# Side-chain replacements in a minibinder against a SnoaL-like protein

The target was a SnoaL-like domain-containing protein from Actinomycetota.

Target sequence: MGISIRESLTTYPGHYFAAWNGRDLQVVAGLLAGRFRWVDPSLPADITDLEGAHGFFQAAWQGFPDLRFEAVGDPLVDEITGRVAQEWRMIGTHTGEGFPPGVPPTGRAFDVAGTDVFTVDPEGRATAIHAYWDVTTLARQLGLA

Starting minibinder sequence: SDPPSEKARKTLAYLNRFFKAFGFLEDVEVSDDEDERLARAFLDRHYPGLWSDRSILEEFAPKEVGEISAADLWLFFVDLKAKQ

Computed backbone of the complex, before any changes:
């Protein structure tokens, strides 16, 4: 075992944000266990395979070419359940077409707060990702609601 | 219940395009009947009972072809998922 479960949980959100911010699909496979469930309130179905995860990353990057996530405060770690929660800000500008699917770019900037809860296995990969954020806030900032 | 009304069938056709754009369905051109079948299967899997609750579907269902924007569909499913 190269690192403790606590260290794995504490560092996971940073790796997750690095994948989003670095725009490198090749690192995404290392973030996700062989079997996983990714729940996001902006998606009509959960993501349960790598193809779905790649699609979500690509759609978001196409819609928001300057998309980045910034951590807010330290992660909250529960070693007993193997879970970590990280508050974040999701920041970007809607200058492309990709997300929301089929919506022409509005040209508007956004800055939306949220929290992800990750369940992380001993190899440092997520078996679950659950995003908690208000999609209507994004919609209002983009002028879609 | 009975087969979907013509309005429900048009809504399924729009939904199929939407689901393809998210990557939940394969992005290939198929017949309208196959589009309906695929959209119905997706809804039955992820939103069981939706078609038996026509009031929810009709609250959003298109009044005219072309009046539904992609944003309207997206926000419809955001709301629908939040109610699960």
């Amino acid at each position: 075992m190269g690192i403790s479960i606590r260290e794995s949980l504490t560092t996971y959100p940073g790796h997750y944000f690095a994948a989003w911010n670095g725009r490198d699909l090749q690192v995404v496979a290392g973030l996700l266990a062989g079997r996983f469930r990714w729940v996001d309130p902006s998606l009509p179905a959960d993501i349960t395979d790598l193809e779905g995860a790649h699609g979500f990353f690509q759609a978001a990057w196409q819609g928001f070419p300057d998309l980045r996530f910034e951590a807010v405060g330290d992660p909250l770690v529960d070693e007993i359940t193997g879970r970590v929660a990280q508050e974040w800000r999701m920041i970007g500008t809607h200058t492309g077409e990709g997300f929301p699917p089929g919506v022409p770019p509005t040209g508007r900037a956004f800055d939306v707060a949220g929290t992800d809860v990750f369940t992380v296995d001993p190899e440092g990969r997520a078996t679950a990702i659950h995003a908690y954020w208000d999609v209507t806030t994004l919609a209002r900032q983009l002028g879609l609601a | 219940s009975d087969p979907p009304s013509e309005k429900a069938r048009k809504t399924l056709a729009y939904l199929n395009r939407f689901f393809k754009a998210f990557g939940f369905l394969e992005d290939v051109e198929v017949s309208d009947d196959e589009d309906e079948r695929l959209a119905r299967a997706f809804l039955d899997r992820h939103y069981p009972g939706l078609w038996s609750d026509r009031s929810i579907l009709e609250e959003f269902a298109p009044k005219e072809v072309g009046e539904i924007s992609a944003a309207d569909l997206w926000l419809f499913f955001v709301d629908l998922k939040a109610k699960q």

All structures and changes in binding described here were computed predictions, and none was checked by experiment.

## Around target P44 and A45, and binder helix 1

The first candidate carried H46L, replacing a histidine in binder helix 2 that rested against target A45. It scored far below the starting design, which remained the incumbent. The variant could not be placed reliably on the target. Leucine may have been a poor substitute for a flat, polar ring, but there were no contacts to confirm this.

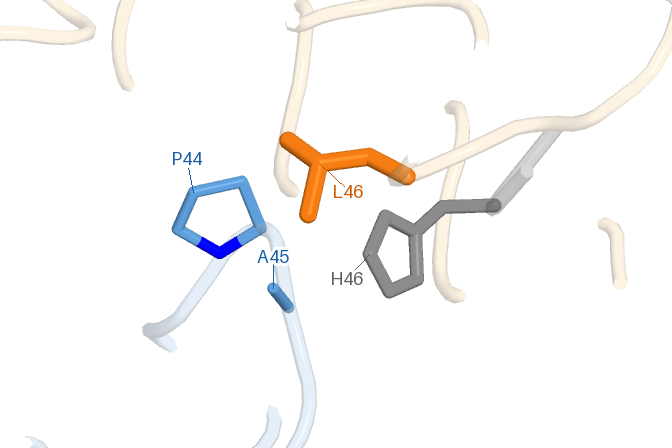
H46L is shown near target P44 and A45, with the old side chain gray, the new one orange and target residues blue. In every panel, a dashed line is a polar contact in that particular model; only those that persist from model to model count as bonds in the text.

N16A changed a helix 1 asparagine that had no lasting contact with the target. This candidate scored above the incumbent and took its place. The alanine made no lasting contact either, so any benefit was probably indirect, perhaps because alanine suits a helix better than asparagine does.

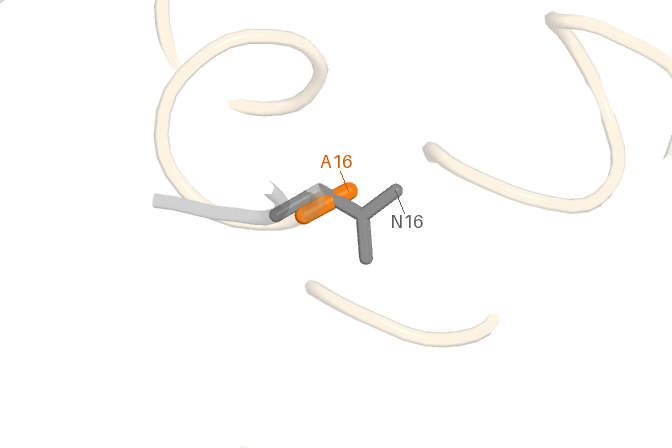
N16A is shown, with no target residue close enough to draw.

Y47I, made on the N16A design, replaced a binder loop tyrosine that hydrogen-bonded to the backbone of target P44. It scored far below the incumbent, and no dependable bound arrangement emerged. Isoleucine is shorter and lacks a hydroxyl, so its side chain could not have supplied that bond.

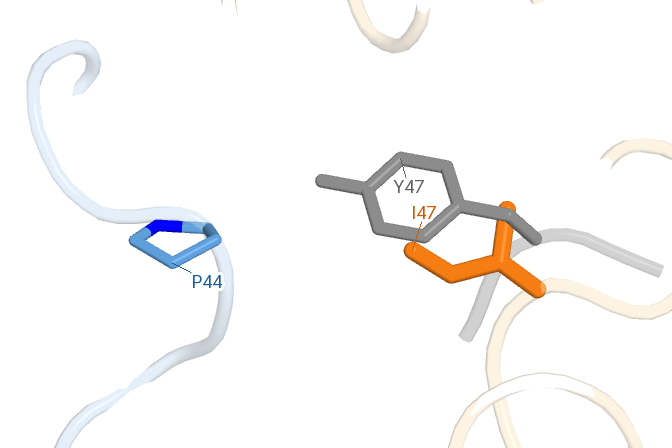
Y47I is shown near target P44, with the variant laid onto the earlier design's pose.

F42Q+L75Y altered a helix 2 phenylalanine lying against target P44 and A45, and a helix 4 leucine touching target A139. The pair scored far below the incumbent and left the binder's placement uncertain. Glutamine may have removed useful nonpolar surface, or tyrosine may have crowded its site, but the effects could not be separated.

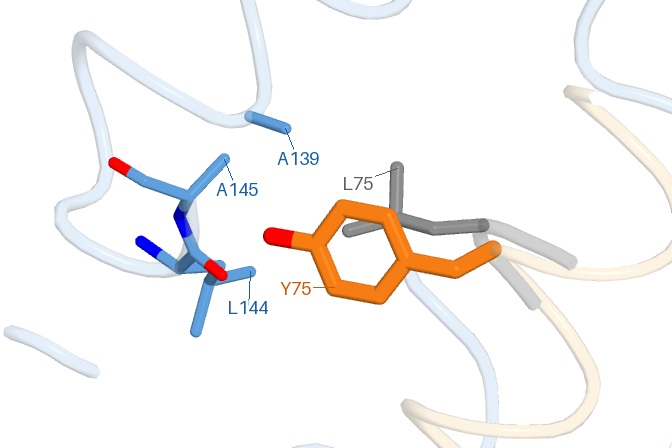
L75Y is shown with target A139, L144 and A145.

F24Y added a hydroxyl to a binder loop ring that sat on target P44 and A45. The candidate scored below the incumbent. Tyrosine kept both contacts and gained a hydrogen bond to the backbone of target A45, but binder F42 lost touch with target P44. The new bond apparently did not repay the disturbed packing or the cost of stripping water from a hydroxyl.

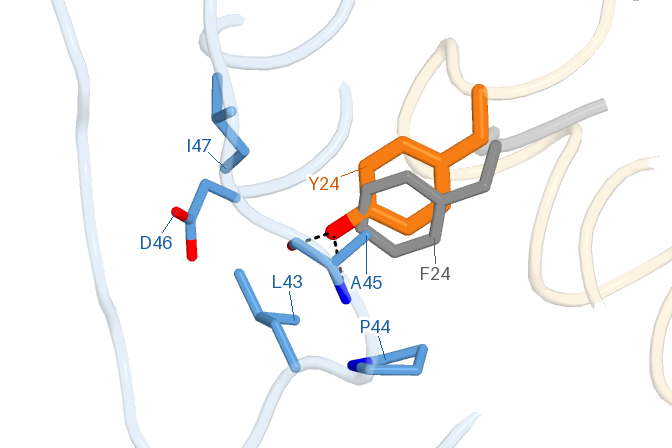
F24Y is shown with target L43, P44, A45, D46 and I47.

In helix 4, F77L replaced another ring in contact with target P44. It scored far below the incumbent. Leucine still reached the proline, while binder F42 again lost its contact there. Aromatic faces stack favorably on proline rings, which may explain why an aliphatic contact at this position was not enough.

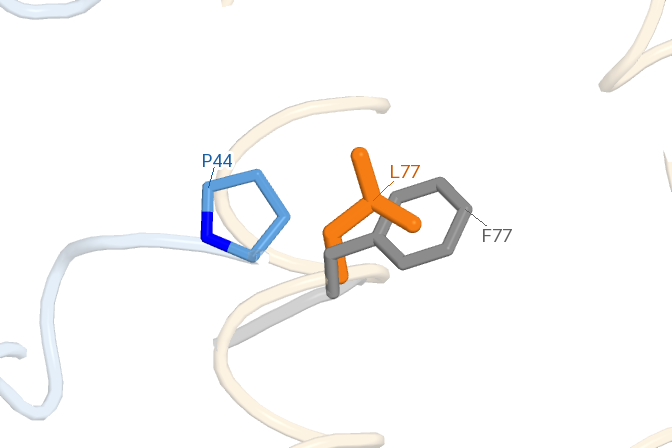
F77L is shown beside target P44.

Y47N put a small polar residue in place of the loop tyrosine bonded to the backbone of target P44. This candidate scored below the incumbent. Asparagine made no persistent target contact, binder F42 parted from target P44, and binder H46 parted from target A45. Together with Y47I, this suggested that the position needed both reach and a hydrogen-bonding tip.

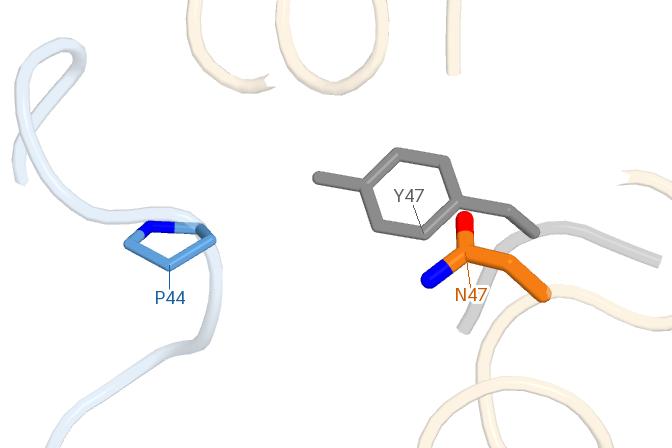
Y47N is shown beside target P44.

## The target loops and the patch around V135 and A139

W74L+F77N changed two helix 4 residues. The tryptophan hydrogen-bonded to the backbone of target S42 and nestled against target S42, F99, P100 and V135, while the phenylalanine met target P44. The combination scored far below the incumbent and gave no trustworthy model of the complex. Removing two large rings probably hollowed out the interface, though the share due to each was unknown.

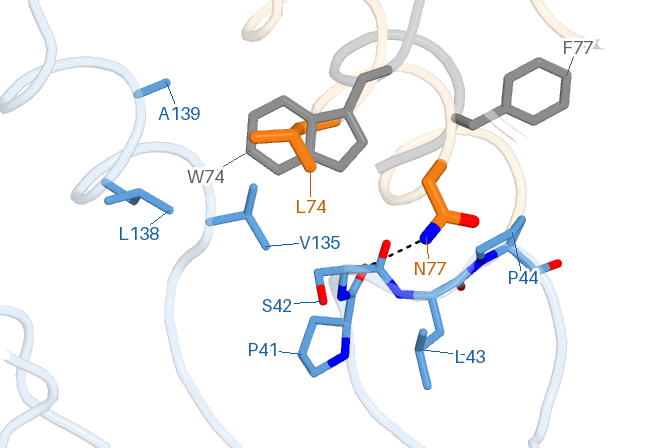
W74L+F77N is shown with target residues including S42, P44 and V135.

F22N+Y47R replaced the helix 1 ring spanning target L43, P44, F99 and P101, along with the tyrosine bonded to target P44. Scoring far below the incumbent, this candidate also lacked a reliable placement. Asparagine seemed too small and polar to bridge the two target loops, but the arginine could equally have been responsible.

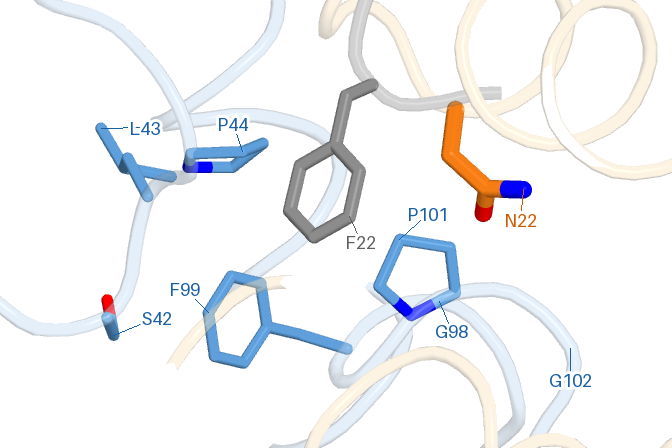
F22N is shown near target L43, P44, F99 and P101, with the variant laid onto the earlier design's pose.

K81Y replaced a helix 4 lysine that hydrogen-bonded to the backbones of target D40 and L43 and formed a salt bridge with target D46. It scored far below the incumbent. Tyrosine lay against target V39, P44 and A45 and hydrogen-bonded to target D46, while binder F22 traded target P44 for target F56. A neutral hydroxyl probably could not match an ammonium group, which can engage several oxygens at once.

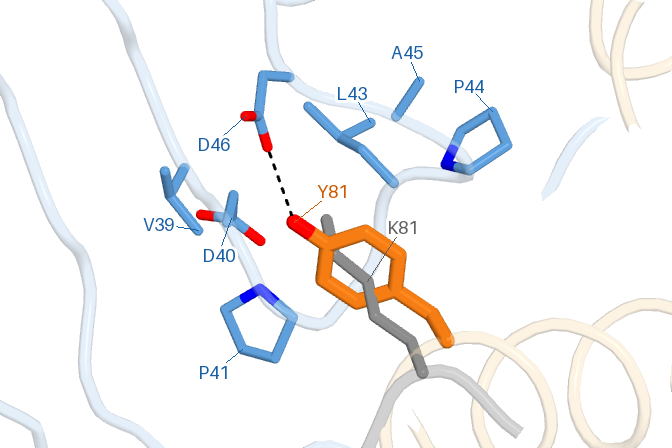
K81Y is shown with target residues including V39, D40, L43 and D46.

F42L+L75F revisited the helix 2 ring on target P44 and A45 and the helix 4 leucine on target A139. The result scored far below the incumbent. Binder L42 had no stable target contact, and binder F75 reached target A139 and L144, while binder A71 lost target L144. Uncovering the proline was a plausible cause, although neither replacement was tried alone.

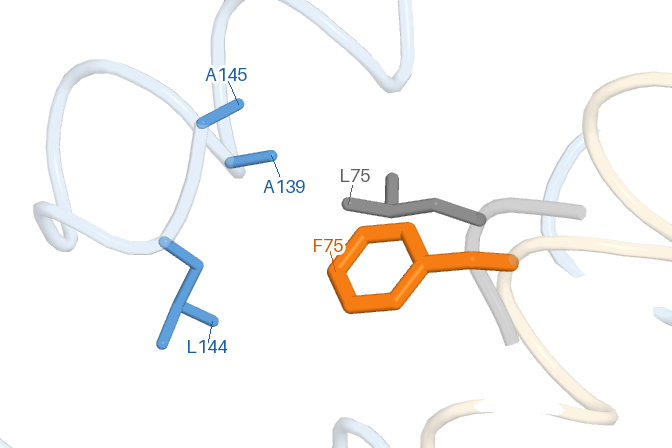
L75F is shown with target A139, L144 and A145.

## Binder helices 2 and 3

D33E+E59F changed one residue in helix 2 and one in helix 3, neither in sustained contact with the target. The pair scored far above the incumbent and was carried forward alongside N16A. Neither new side chain engaged the target steadily. Elsewhere, binder F77 gained contacts with target S42 and L43, and binder K81 met target P41 but lost its salt bridge to target D46. The binder may have settled differently, but these contacts did not clearly explain so large a gain or show which replacement mattered.

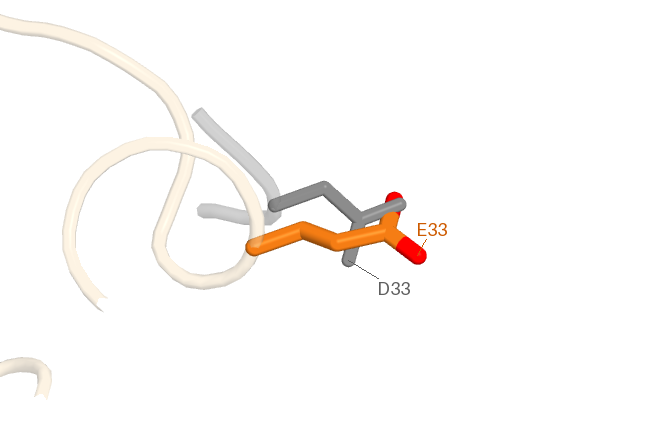
D33E is shown with the old binder laid onto the new pose and no target residue near enough to draw.

R54E reversed the charge of a helix 3 residue with no regular target partner. It scored about level with the incumbent and was not kept. Glutamate found no partner either, suggesting that charge here mattered little.

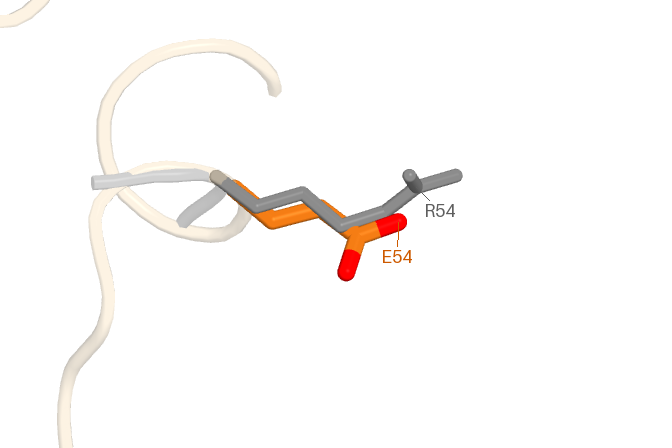
R54E is shown, with no target residue within drawing range.

## Near target P101 and A139

A21E replaced a helix 1 alanine that touched target P101. The candidate scored roughly even with the incumbent, which stayed in place. Glutamate preserved the contact, perhaps using its nonpolar stem while its charge faced the solvent.

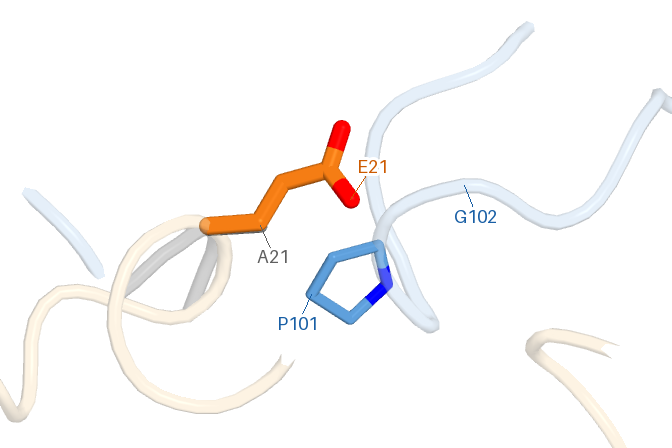
A21E is shown with target P101 and G102.

L75T shortened the helix 4 leucine, which in this incumbent only grazed target A139, L144 and A145. It scored below the incumbent. Threonine held no consistent target contact. Even glancing nonpolar cover may have been useful, or the beta-branched threonine may have suited the helix less well.

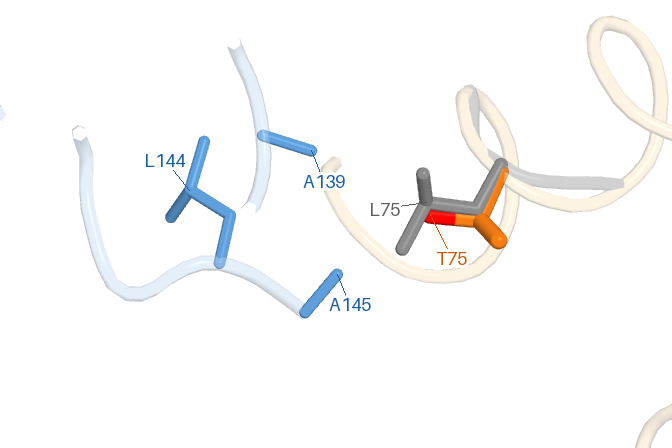
L75T is shown with target A139, L144 and A145.

## Back at target S42 and P44

F19L replaced a helix 1 phenylalanine that leaned on target P44 in the incumbent. This candidate scored above the incumbent and succeeded it. Leucine kept the proline contact, and binder K81 regained its salt bridge with target D46. Meanwhile, binder F24 lost target L43, and binder F77 lost target S42 and L43. The smaller side chain may have eased crowding among the rings around the proline.

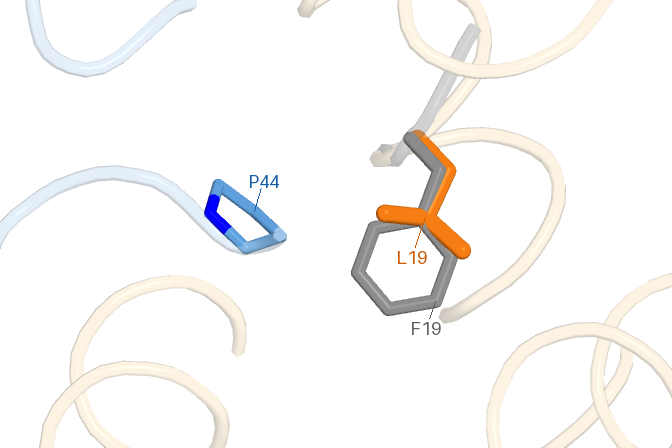
F19L is shown beside target P44.

F24M+W74V changed the loop ring on target P44 and A45, and the helix 4 tryptophan that bonded to target S42 and touched target S42, P100 and V135. It scored far below the incumbent. Methionine retained both contacts, but valine kept only target V135. Binder F22, A70 and V78 also lost target L43, G102 and V135, respectively. The contacts pointed toward the missing tryptophan, though the paired change could not establish that.

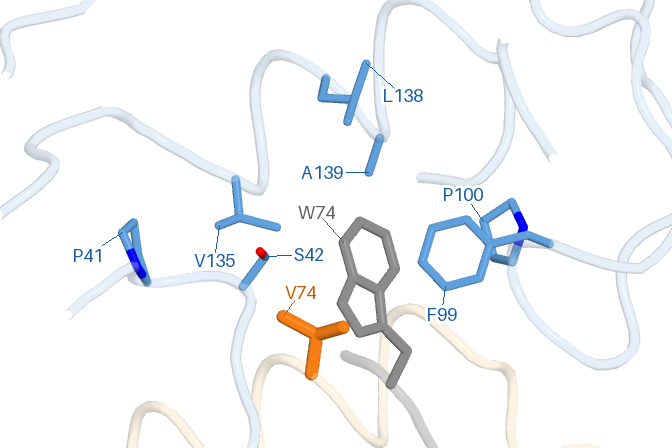
W74V is shown with target residues including S42, F99, P100 and V135.

## The whole interface

The best design overall carried N16A+F19L+D33E+E59F. It scored far above the starting design, and its interface was predicted with confidence.

Final sequence: SDPPSEKARKTLAYLARFLKAFGFLEDVEVSDEEDERLARAFLDRHYPGLWSDRSILEFFAPKEVGEISAADLWLFFVDLKAKQ

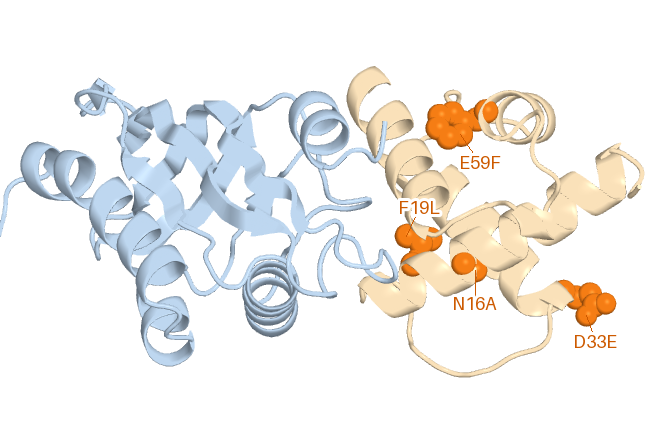
The final complex is shown with the target pale blue, the binder pale orange and side chains that differ from the start as orange spheres.

The predictions favored a binder that enclosed target P44 and A45 in mostly aromatic side chains: binder F22, F24, F42, H46 and F77. Single replacements supported keeping F24, H46 and F77, whereas the evidence for F22 and F42 came only from pairs. Binder position 19 was the exception, with leucine preferred to phenylalanine.

They also favored long side chains able to hydrogen-bond to the backbone of that target loop. Binder Y47 reached target P44, binder W74 reached target S42 while covering target P100 and V135, and binder K81 reached target D40 and L43 while pairing with target D46. At the rim, binder position 75 did best as leucine, and position 21 accepted alanine or glutamate. Outside the direct contacts, binder A16 and the E33 and F59 pair were preferred.

The changes to avoid, by these predictions, were shortening the backbone-bonding side chains, exchanging the lysine for a neutral ring, and making the other rings around target P44 smaller or more polar. An added hydrogen bond or contact was not enough when the neighboring packing on that proline was lost.